Target, uncharacterized protein ssl0461 from Synechocystis sp.: MSCRRLSTSGVLSMSVQNLSKQDVAALTAEDVAQLAQRLENDDYTDAFEGLRDWHLLRAIAFQREDLAEPYLYLLDNETYDEA

Starting antibody Fv, numbered sequentially along each chain: VH: EVQLVESGGGLVQPGGSLRLSCAASGFTFSKFDMNWVRQAPGKGLEWVGEIWFIVYNPTTHYAESVKGRFTISRDDSKNSLYLQMNSLKTEDTAVYYCAREVYYYLVDDDSELSQAPWGQGTTVTVSS VL: DIVMTQTPLSLSVTPGQPASISCKSSQSFEDSFFGLYINWVLQKPGQSPQRLIYEVSNRASGVPDRFSGSGSGTDFTLKISRVEAEDVGVYYCMQSIFKITFGQGTKLEIK

A model of the two together, with the target as the first chain:
């Protein structure tokens, strides 16, 4: 539990506007699982933090469908229109 | 060049139904999210809804004013976007545009980011 | 929803003079990531809407350099350095972060 939370910084530092095909190619299933866990927990202090992760998962789904497929249900979530 | 052509507008009575179509050309339709936007006479632009590219189940989102009454679909083999409008109200009277939205993570170069083509629109009139 | 609020709603300008349109969002866009989704749209009389500015400050293809966009946080601005007769129409700011929303529109007329 605690070590996984402490080790998630790699995906947290990425932004959608900084993504390249090479950066996305380096992502692992664990990186995307941690992103998905943040979206699932939905305990963001600012709704825009959630929207940023939402758009990041969308970008991964476009470029690395293999990594994003288990988590595509998180993209159909209307809670983000309540910002 | 990118082209979007709407059709299917017309006069319909309140409570009626109408199906709009948008024919797309000049780009890889299956790689883009598509939107419907409307404009009531003398009013501003109002987003109606969206449908995402088909990589995963066609995800749709709707404005609250049309949710439950309108359904967006797409057929990537025909480069076509559709809007099924049911239970029409006089407030639905508008010119309806289809529009392509472009995000940087959907394209390989910035030239597509500088384009946001809209169709010419099709007029829907809901009146007794 | 993210609400976009434009001022002024109507603007009458002598040809050759500058014009400025303000757009305020209901939420802060201090993270530069969300700037990717801030656009300006122009609808000329009798025409379909067309993109004018994308990503806050980038001119769309074919847009003259007298148009410029700027802003951050909650405040975004469209400027026309010298208004021409062909610039008449309604200007909308727009966000596409989630479920597109438009400002109310600013009608620009020639005085």
């Amino acid at each position: 539990m605690s070590c996984r939370r402490l080790s998630t910084s790699g995906v947290l530092s990425m932004s959608v506007q900084n993504l390249s095909k090479q950066d996305v190619a380096a992502l692992t299933a664990e990186d995307v699982a941690q992103l998905a866990q943040r979206l699932e927990n939905d305990d963001y202090t600012d709704a825009f933090e959630g929207l940023r992760d939402w758009h990041l998962l969308r970008a991964i789904a476009f470029q690395r469908e293999d990594l994003a497929e288990p988590y595509l249900y998180l993209l159909d979530n209307e809670t983000y229109d309540e910002a | 060049e990118v082209q979007l052509v709407e059709s299917g507008g017309g006069l319909v009575q309140p409570g009626g139904s109408l199906r709009l179509s948008c024919a797309a050309s000049g780009f890889t339709f299956s790689k883009f999210d598509m939107n419907w936007v409307r404009q009531a006479p003398g009013k501003g632009l109002e987003w109606v809804g969206e449908i995402w590219f088909i990589v995963y189940n066609p995800t749709t989102h709707y404005a609250e004013s049309v949710k439950g009454r309108f359904t967006i679909s797409r057929d990537d083999s025909k480069n076509s976007l559709y809007l099924q409008m049911n239970s029409l109200k006089t407030e639905d009277t508008a010119v309806y545009y289809c529009a392509r939205e472009v995000y940087y993570y959907l394209v390989d170069d910035d030239s597509e980011l500088s384009q946001a083509p809209w169709g010419q629109g099709t007029t829907v009139t809901v009146s007794s | 929803d993210i609400v976009m609020t434009q001022t002024p709603l109507s603007l009458s300008v002598t040809p050759g003079q500058p014009a400025s349109i303000s757009c305020k969002s209901s939420q802060s866009f201090e993270d530069s990531f969300f700037g990717l989704y801030i656009n300006w749209v122009l609808q000329k009389p009798g025409q379909s809407p067309q993109r004018l500015i994308y990503e806050v400050s980038n001119r769309a293809s074919g847009v003259p350099d007298r148009f410029s966009g700027s802003g951050s946080g909650t405040d975004f601005t469209l400027k026309i350095s010298r208004v021409e007769a062909e610039d008449v129409g309604v200007y909308y700011c727009m966000q596409s972060i989630f479920k597109i929303t438009f400002g109310q529109g600013t009608k620009l007329e020639i005085k």

All structures and binding effects described here were predicted by computation, and nothing was measured.

## Step 1: H:T59R/H:L106F/L:S28Y

On the binder's heavy chain (H:), H:T59 grazed target D76 and H:L106 packed against F62; on its light chain (L:), L:S28 brushed F48 (target residues carry no prefix). The mutations were predicted to be tolerated, without improving on the parent, the best design so far.

In a shifted pose, H:R59 formed a salt bridge with D81, H:F106 lay against L19, V24, L56 and A59, and L:Y28 had no lasting contact. Losses elsewhere, including H:W52 against R58, may have offset the gains.

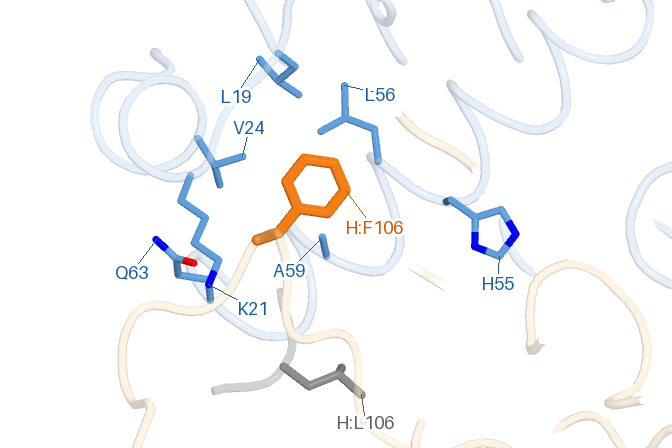
H:L106F near L19, V24, L56 and A59, with the old binder overlaid on the new pose (old side chain gray, new orange, target blue). Only one of the repeated predictions is pictured each time, with dashes for its possible hydrogen bonds; the discussion ignores those that don't recur across predictions.

## Step 2: L:F34W/L:Y37N

L:F34 rested on F48, L51 and R52, while L:Y37 packed against H55 and hydrogen-bonded to it. Enlarging the first and shrinking the second had a neutral predicted effect. The variant could not be placed reliably, so contacts offered no explanation.

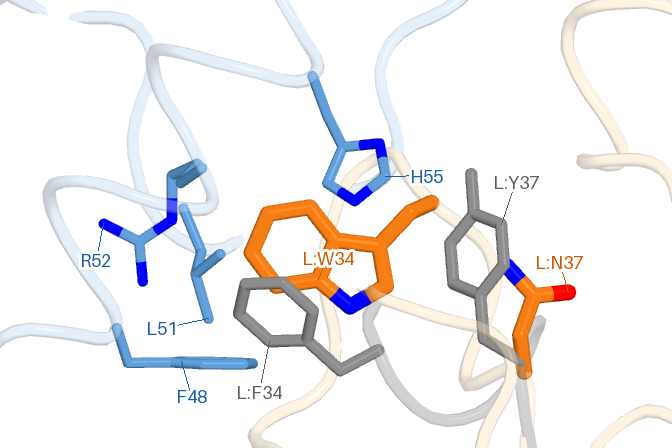
L:F34W/L:Y37N, overlaid near F48, L51, R52 and H55.

## Step 3: L:F34Y

This mutation added a hydroxyl to the ring lying on F48, L51 and R52. It was predicted to be tolerated, and the parent stayed. The binder shifted, and L:Y34 hydrogen-bonded to the backbone from M14 to Q17. The L:D31 salt bridge to R52 disappeared, perhaps cancelling the benefit.

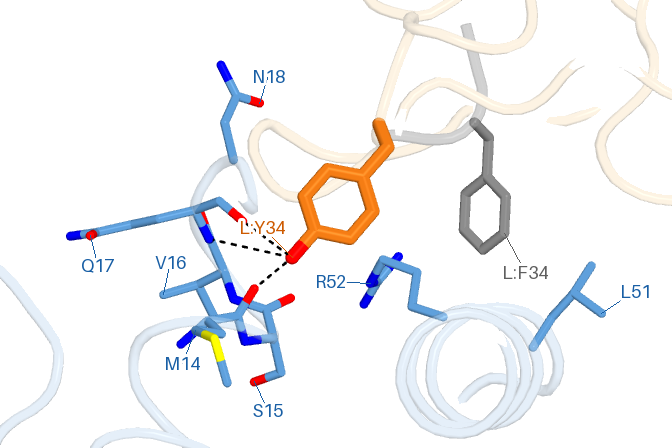
L:F34Y with M14 to N18, L51 and R52.

## Step 4: H:T59K/H:Y104K/L:F29W

H:T59 and H:Y104 only skimmed D76 and L19, respectively, and L:F29 had no stable partner. The prediction hardly changed. In an altered pose, H:K59 paired with E78 and L:W29 reached F48, while H:K104 held no contact. Losing the backbone hydrogen bond from L:I97 to H55 may have balanced these additions.

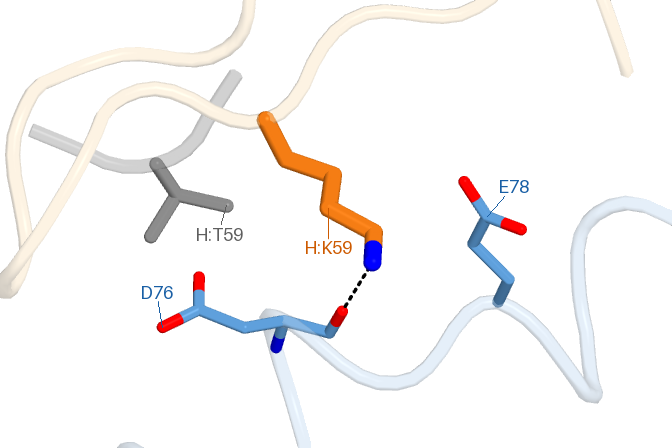
H:T59K beside D76 and E78.

## Step 5: H:Y104V

The CDR-H3 tyrosine that brushed L19 became a small, branched valine. Predicted binding stayed level with the parent. H:V104 met F62 as the binder moved, and L:Y37 lost its hydrogen bond to H55. The tyrosine had probably contributed little that could be lost.

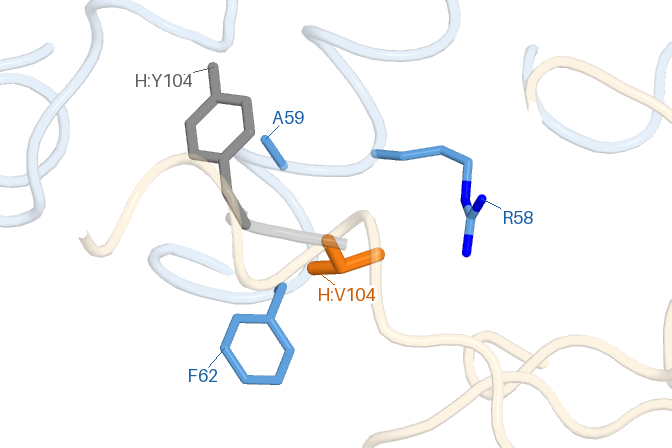
H:Y104V, overlaid near R58, A59 and F62.

## Step 6: H:D108W

H:D108, in marginal contact with K21, was exchanged for a bulky aromatic residue. This was predicted to be tolerated but brought no gain. No dependable pose emerged, although the outcome suggested that this negative charge was dispensable.

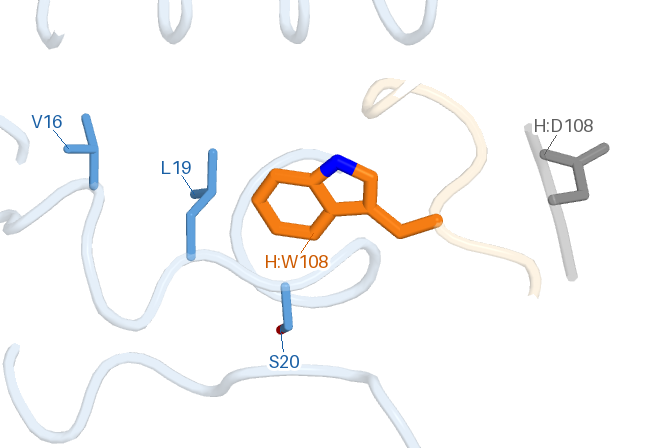
H:D108W, overlaid near V16, L19 and S20.

## Step 7: L:F34Y/L:L36K/L:K99T

In the parent, L:F34 covered F48, L51 and R52, L:L36 had no consistent contact, and L:K99 grazed E78. The combined predicted effect was neutral, leaving the starting design as parent. The pose was too uncertain to interpret.

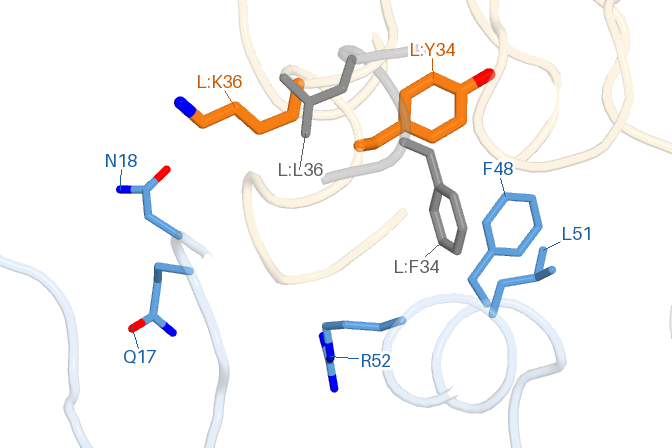
L:F34Y/L:L36K with Q17, N18, F48, L51 and R52.

## Step 8: H:Y104W/L:L36Y

Larger aromatic side chains replaced H:Y104, which only just reached L19, and L:L36, which lacked a steady partner. The pair was predicted to be advantageous and became the new parent.

H:W104 packed against L19 and A59, L:Y36 hydrogen-bonded to the L19 backbone, and L:S32 gained contact with Q17. The broad indole plausibly covered nonpolar surface while the tyrosine hydroxyl secured the same target segment. Neither mutation was tried alone, so the credit could not be divided.

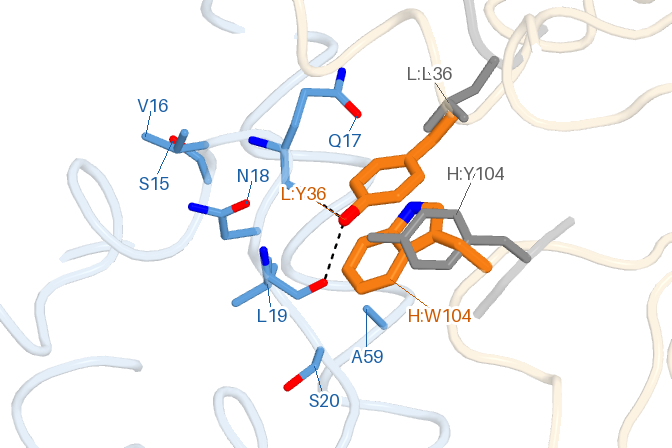
H:Y104W/L:L36Y with S15 to S20 and A59.

## Step 9: H:N57F/H:L106F/L:I100P

H:N57 lightly touched D76, H:L106 sat on F62, and L:I100 made no persistent contact. The predicted effect was positive, and all three mutations were carried forward.

H:F106 stayed on F62 and hydrogen-bonded through its backbone to K21. H:F57 had no steady partner, and L:P100 merely brushed Y80. Elsewhere, H:E50 gained a hydrogen bond to Y80 and L:F98 moved from Y80 to F48 and T79, so the benefit may have come indirectly from altered loop shapes.

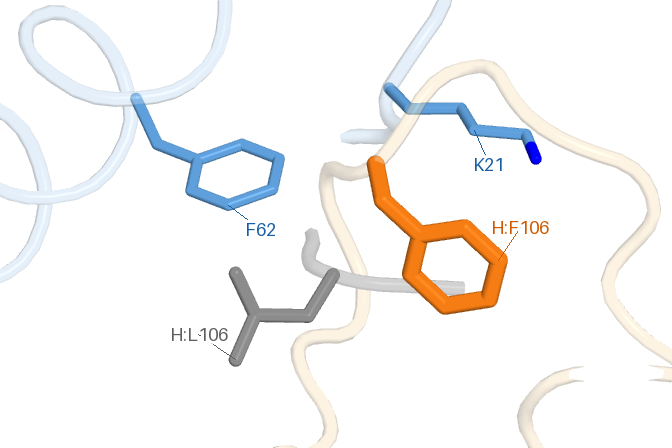
H:L106F beside K21 and F62.

## Step 10: H:F53M/L:I97Y

H:F53 packed against F62, and the backbone of L:I97 hydrogen-bonded to H55. Mutating them together was predicted to be severely damaging.

H:M53 barely reached R58 and F62. L:Y97 kept the backbone bond and spread across F48, L51, R52 and H55, but L:D31 lost its salt bridge to R52 and H:W52 left R58 and L75. Lost aromatic packing, crowding by the tyrosine, or both could have been responsible.

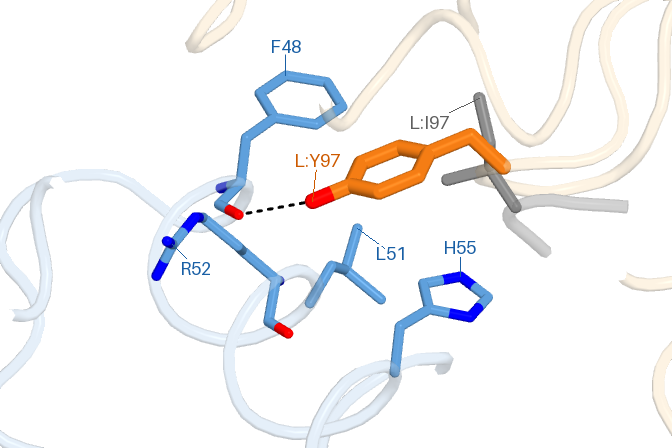
L:I97Y among F48, L51, R52 and H55.

## Step 11: H:D33E

H:D33, the salt-bridge partner of R58, was lengthened by one methylene. The predicted effect was negative. H:E33 still paired with R58, but H:E50 lost its hydrogen bond to Y80, H:W52 left L75 and H:F53 left F62. Accommodating the longer acid probably displaced the neighbouring CDR-H2 contacts.

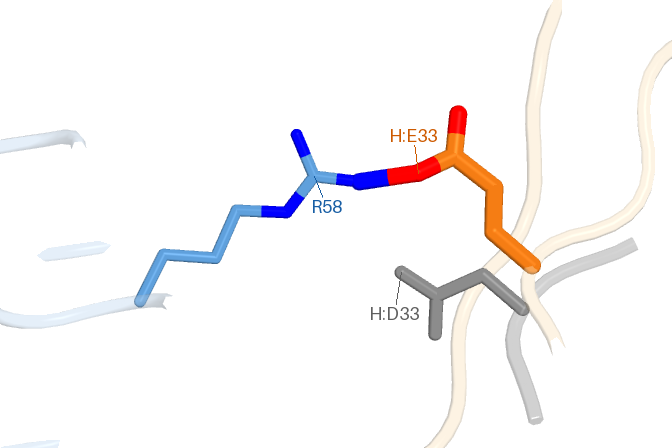
H:D33E beside R58.

## Step 12: H:Y105W

H:Y105 lay on A59 and F62. Tryptophan was predicted to be tolerated there, but was not retained. It kept both partners and extended to K21 and Q63, while H:W104 lost V24 and H:F106 lost F62. The larger ring seemed to gain surface at its neighbours' expense.

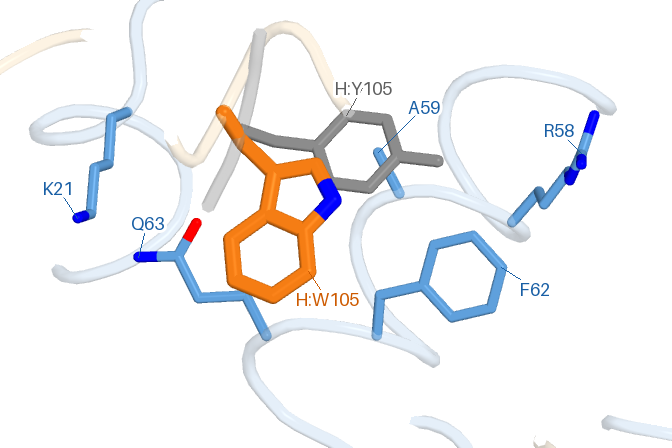
H:Y105W with K21, A59, F62 and Q63.

## Step 13: H:W104Q/L:F98S

Smaller polar residues replaced H:W104, which contacted S20, V24 and A59, and L:F98, which contacted F48, L51, T79 and A83. A strongly negative effect was predicted. No reliable pose remained. Removing rings from two largely nonpolar patches was a likely cause, though their separate costs were unknown.

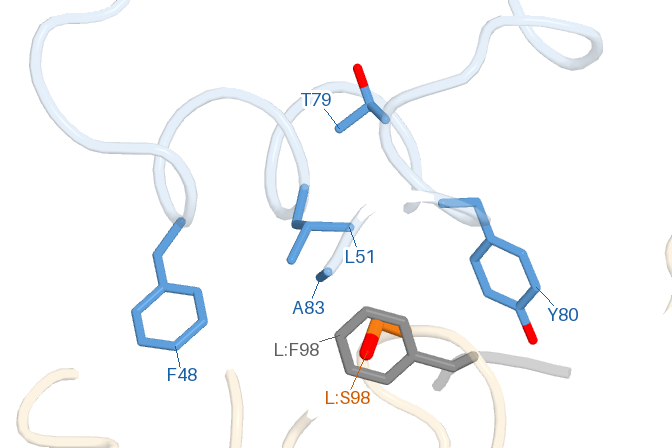
L:F98S with F48, L51, T79, Y80 and A83.

## Step 14: H:Y103N

H:Y103 hydrogen-bonded to R58 and leaned on F62. With asparagine in its place, predicted binding was essentially unchanged, and the parent stayed. H:N103 made no lasting contact, but H:E50 packed against Y80 and H:F57 against L75. Either the tyrosine mattered little or such adjustments compensated.

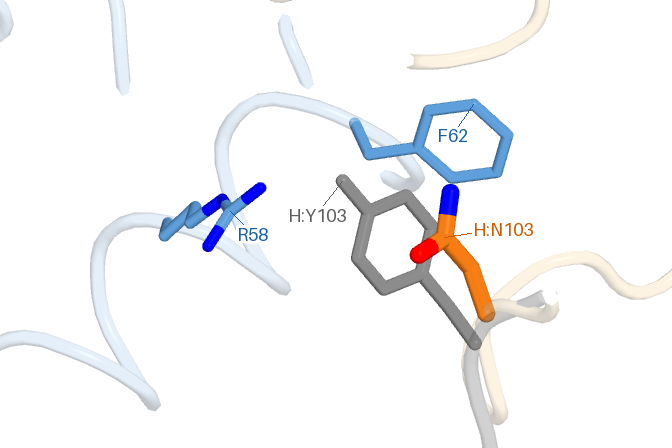
H:Y103N beside R58 and F62.

## Step 15: H:F106L

This reversion removed the phenylalanine that touched F62 and bonded through its backbone to K21. It was predicted to be tolerated, and the parent kept H:F106. Leucine still covered F62, while the H:Y105 backbone took over the bond to K21. The gain in step 9 therefore probably did not depend on this ring.

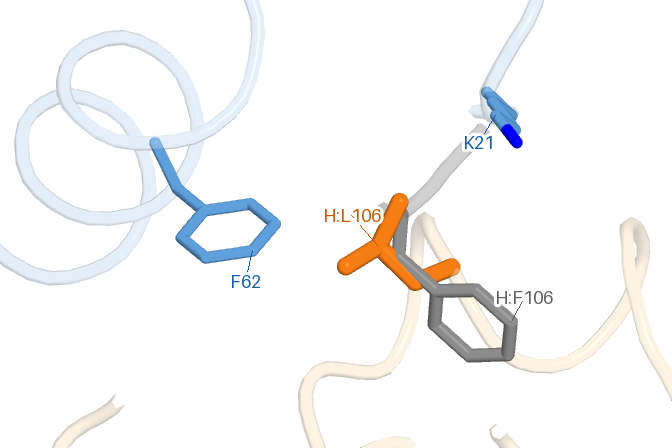
H:F106L beside K21 and F62.

## Step 16: H:W104D/H:Y105L/L:K99I

H:W104 covered S20, V24 and A59, and H:Y105 covered A59 and F62. L:K99 lay along Y80 and D81, hydrogen-bonding to the latter's backbone. The mutations were predicted to be highly damaging.

Without a trustworthy pose, the cause remained uncertain. A carboxylate would poorly suit the nonpolar patch under H:W104, echoing step 13, but losing the tyrosine ring or the lysine near acidic D81 could also have contributed.

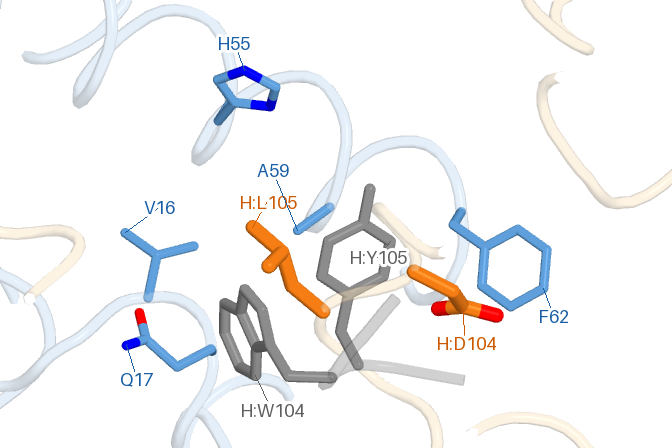
H:W104D/H:Y105L, overlaid near V16, Q17, H55, A59 and F62.

## Step 17: L:I97V

L:I97, which engaged H55 through its backbone, was trimmed by one carbon. The predicted effect was slightly positive, and this variant became the parent. L:V97 preserved the hydrogen bond, and H:E50 added packing against Y80. The smaller side chain may have eased the fit, but local contacts did not explain the gain.

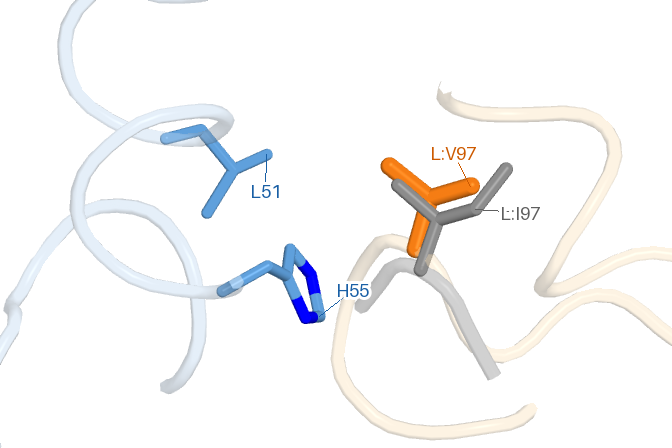
L:I97V beside L51 and H55.

## Step 18: H:I54K/H:Y105W

H:I54 nestled against A61 and L72, and H:Y105 against A59 and F62. This pair was predicted to be very damaging.

H:K54 formed a salt bridge with E65 instead, H:W105 kept the tyrosine's partners, and H:E50 and H:H61 lost Y80. Since H:Y105W alone had been tolerated in the previous parent, the lysine was the likelier cause. Its charge pair apparently could not replace the nonpolar packing.

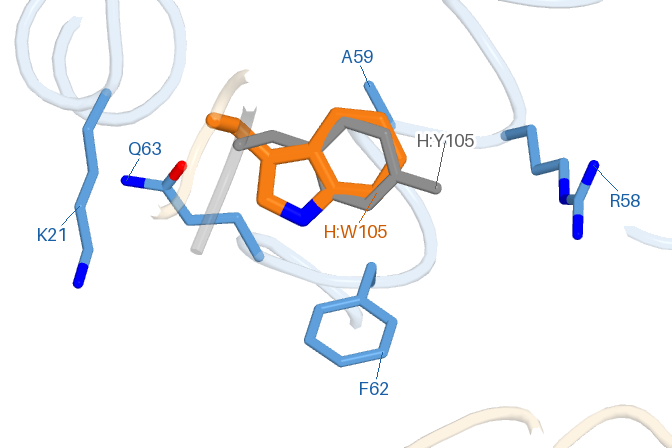
H:Y105W with K21, R58, A59, F62 and Q63.

## Overall result and target preferences

The best design was the variant from step 17: VH: EVQLVESGGGLVQPGGSLRLSCAASGFTFSKFDMNWVRQAPGKGLEWVGEIWFIVYFPTTHYAESVKGRFTISRDDSKNSLYLQMNSLKTEDTAVYYCAREVYWYFVDDDSELSQAPWGQGTTVTVSS VL: DIVMTQTPLSLSVTPGQPASISCKSSQSFEDSFFGYYINWVLQKPGQSPQRLIYEVSNRASGVPDRFSGSGSGTDFTLKISRVEAEDVGVYYCMQSVFKPTFGQGTKLEIK

It carried H:N57F/H:Y104W/H:L106F and L:L36Y/L:I97V/L:I100P. Its predicted binding was far better than that of the start, with moderate confidence in the modelled interface.

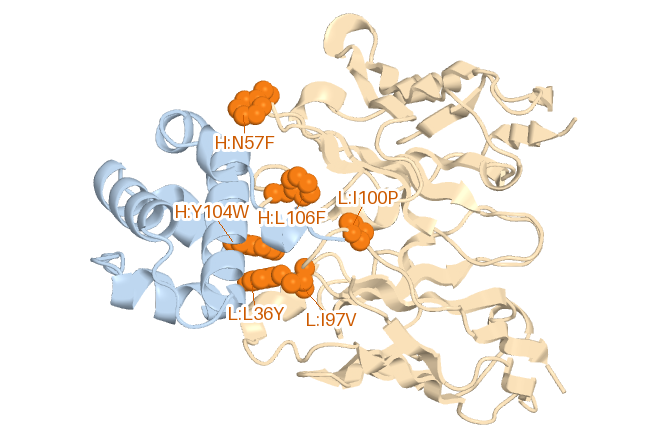
The final complex, with the target pale blue, the binder pale orange and side chains that differ from the start as orange spheres.

The predictions favored aromatic and aliphatic cover for the target's nonpolar patches: H:W104 on L19, V24 and A59, introduced together with L:Y36 at the L19 backbone; L:F34 and L:F98 on F48 and L51; H:W52 on W54, R58 and L75; H:F53 and H:Y105 on F62; and H:I54 on A61 and L72. Either leucine or phenylalanine served at H:106.

Around this packing, they favored the short acid H:D33 opposite R58 and a compact aliphatic residue at L:97, whose backbone bonded to H55. The best model also paired L:D31 with R52, H:E50 with Y80 and L:K99 with D81.

They disfavored a longer acid at H:33, along with combinations that made H:104 and L:98 polar, put a charge at H:54, or removed the H:53 ring while enlarging L:97. Extra contacts generally brought no predicted benefit when they displaced existing ones.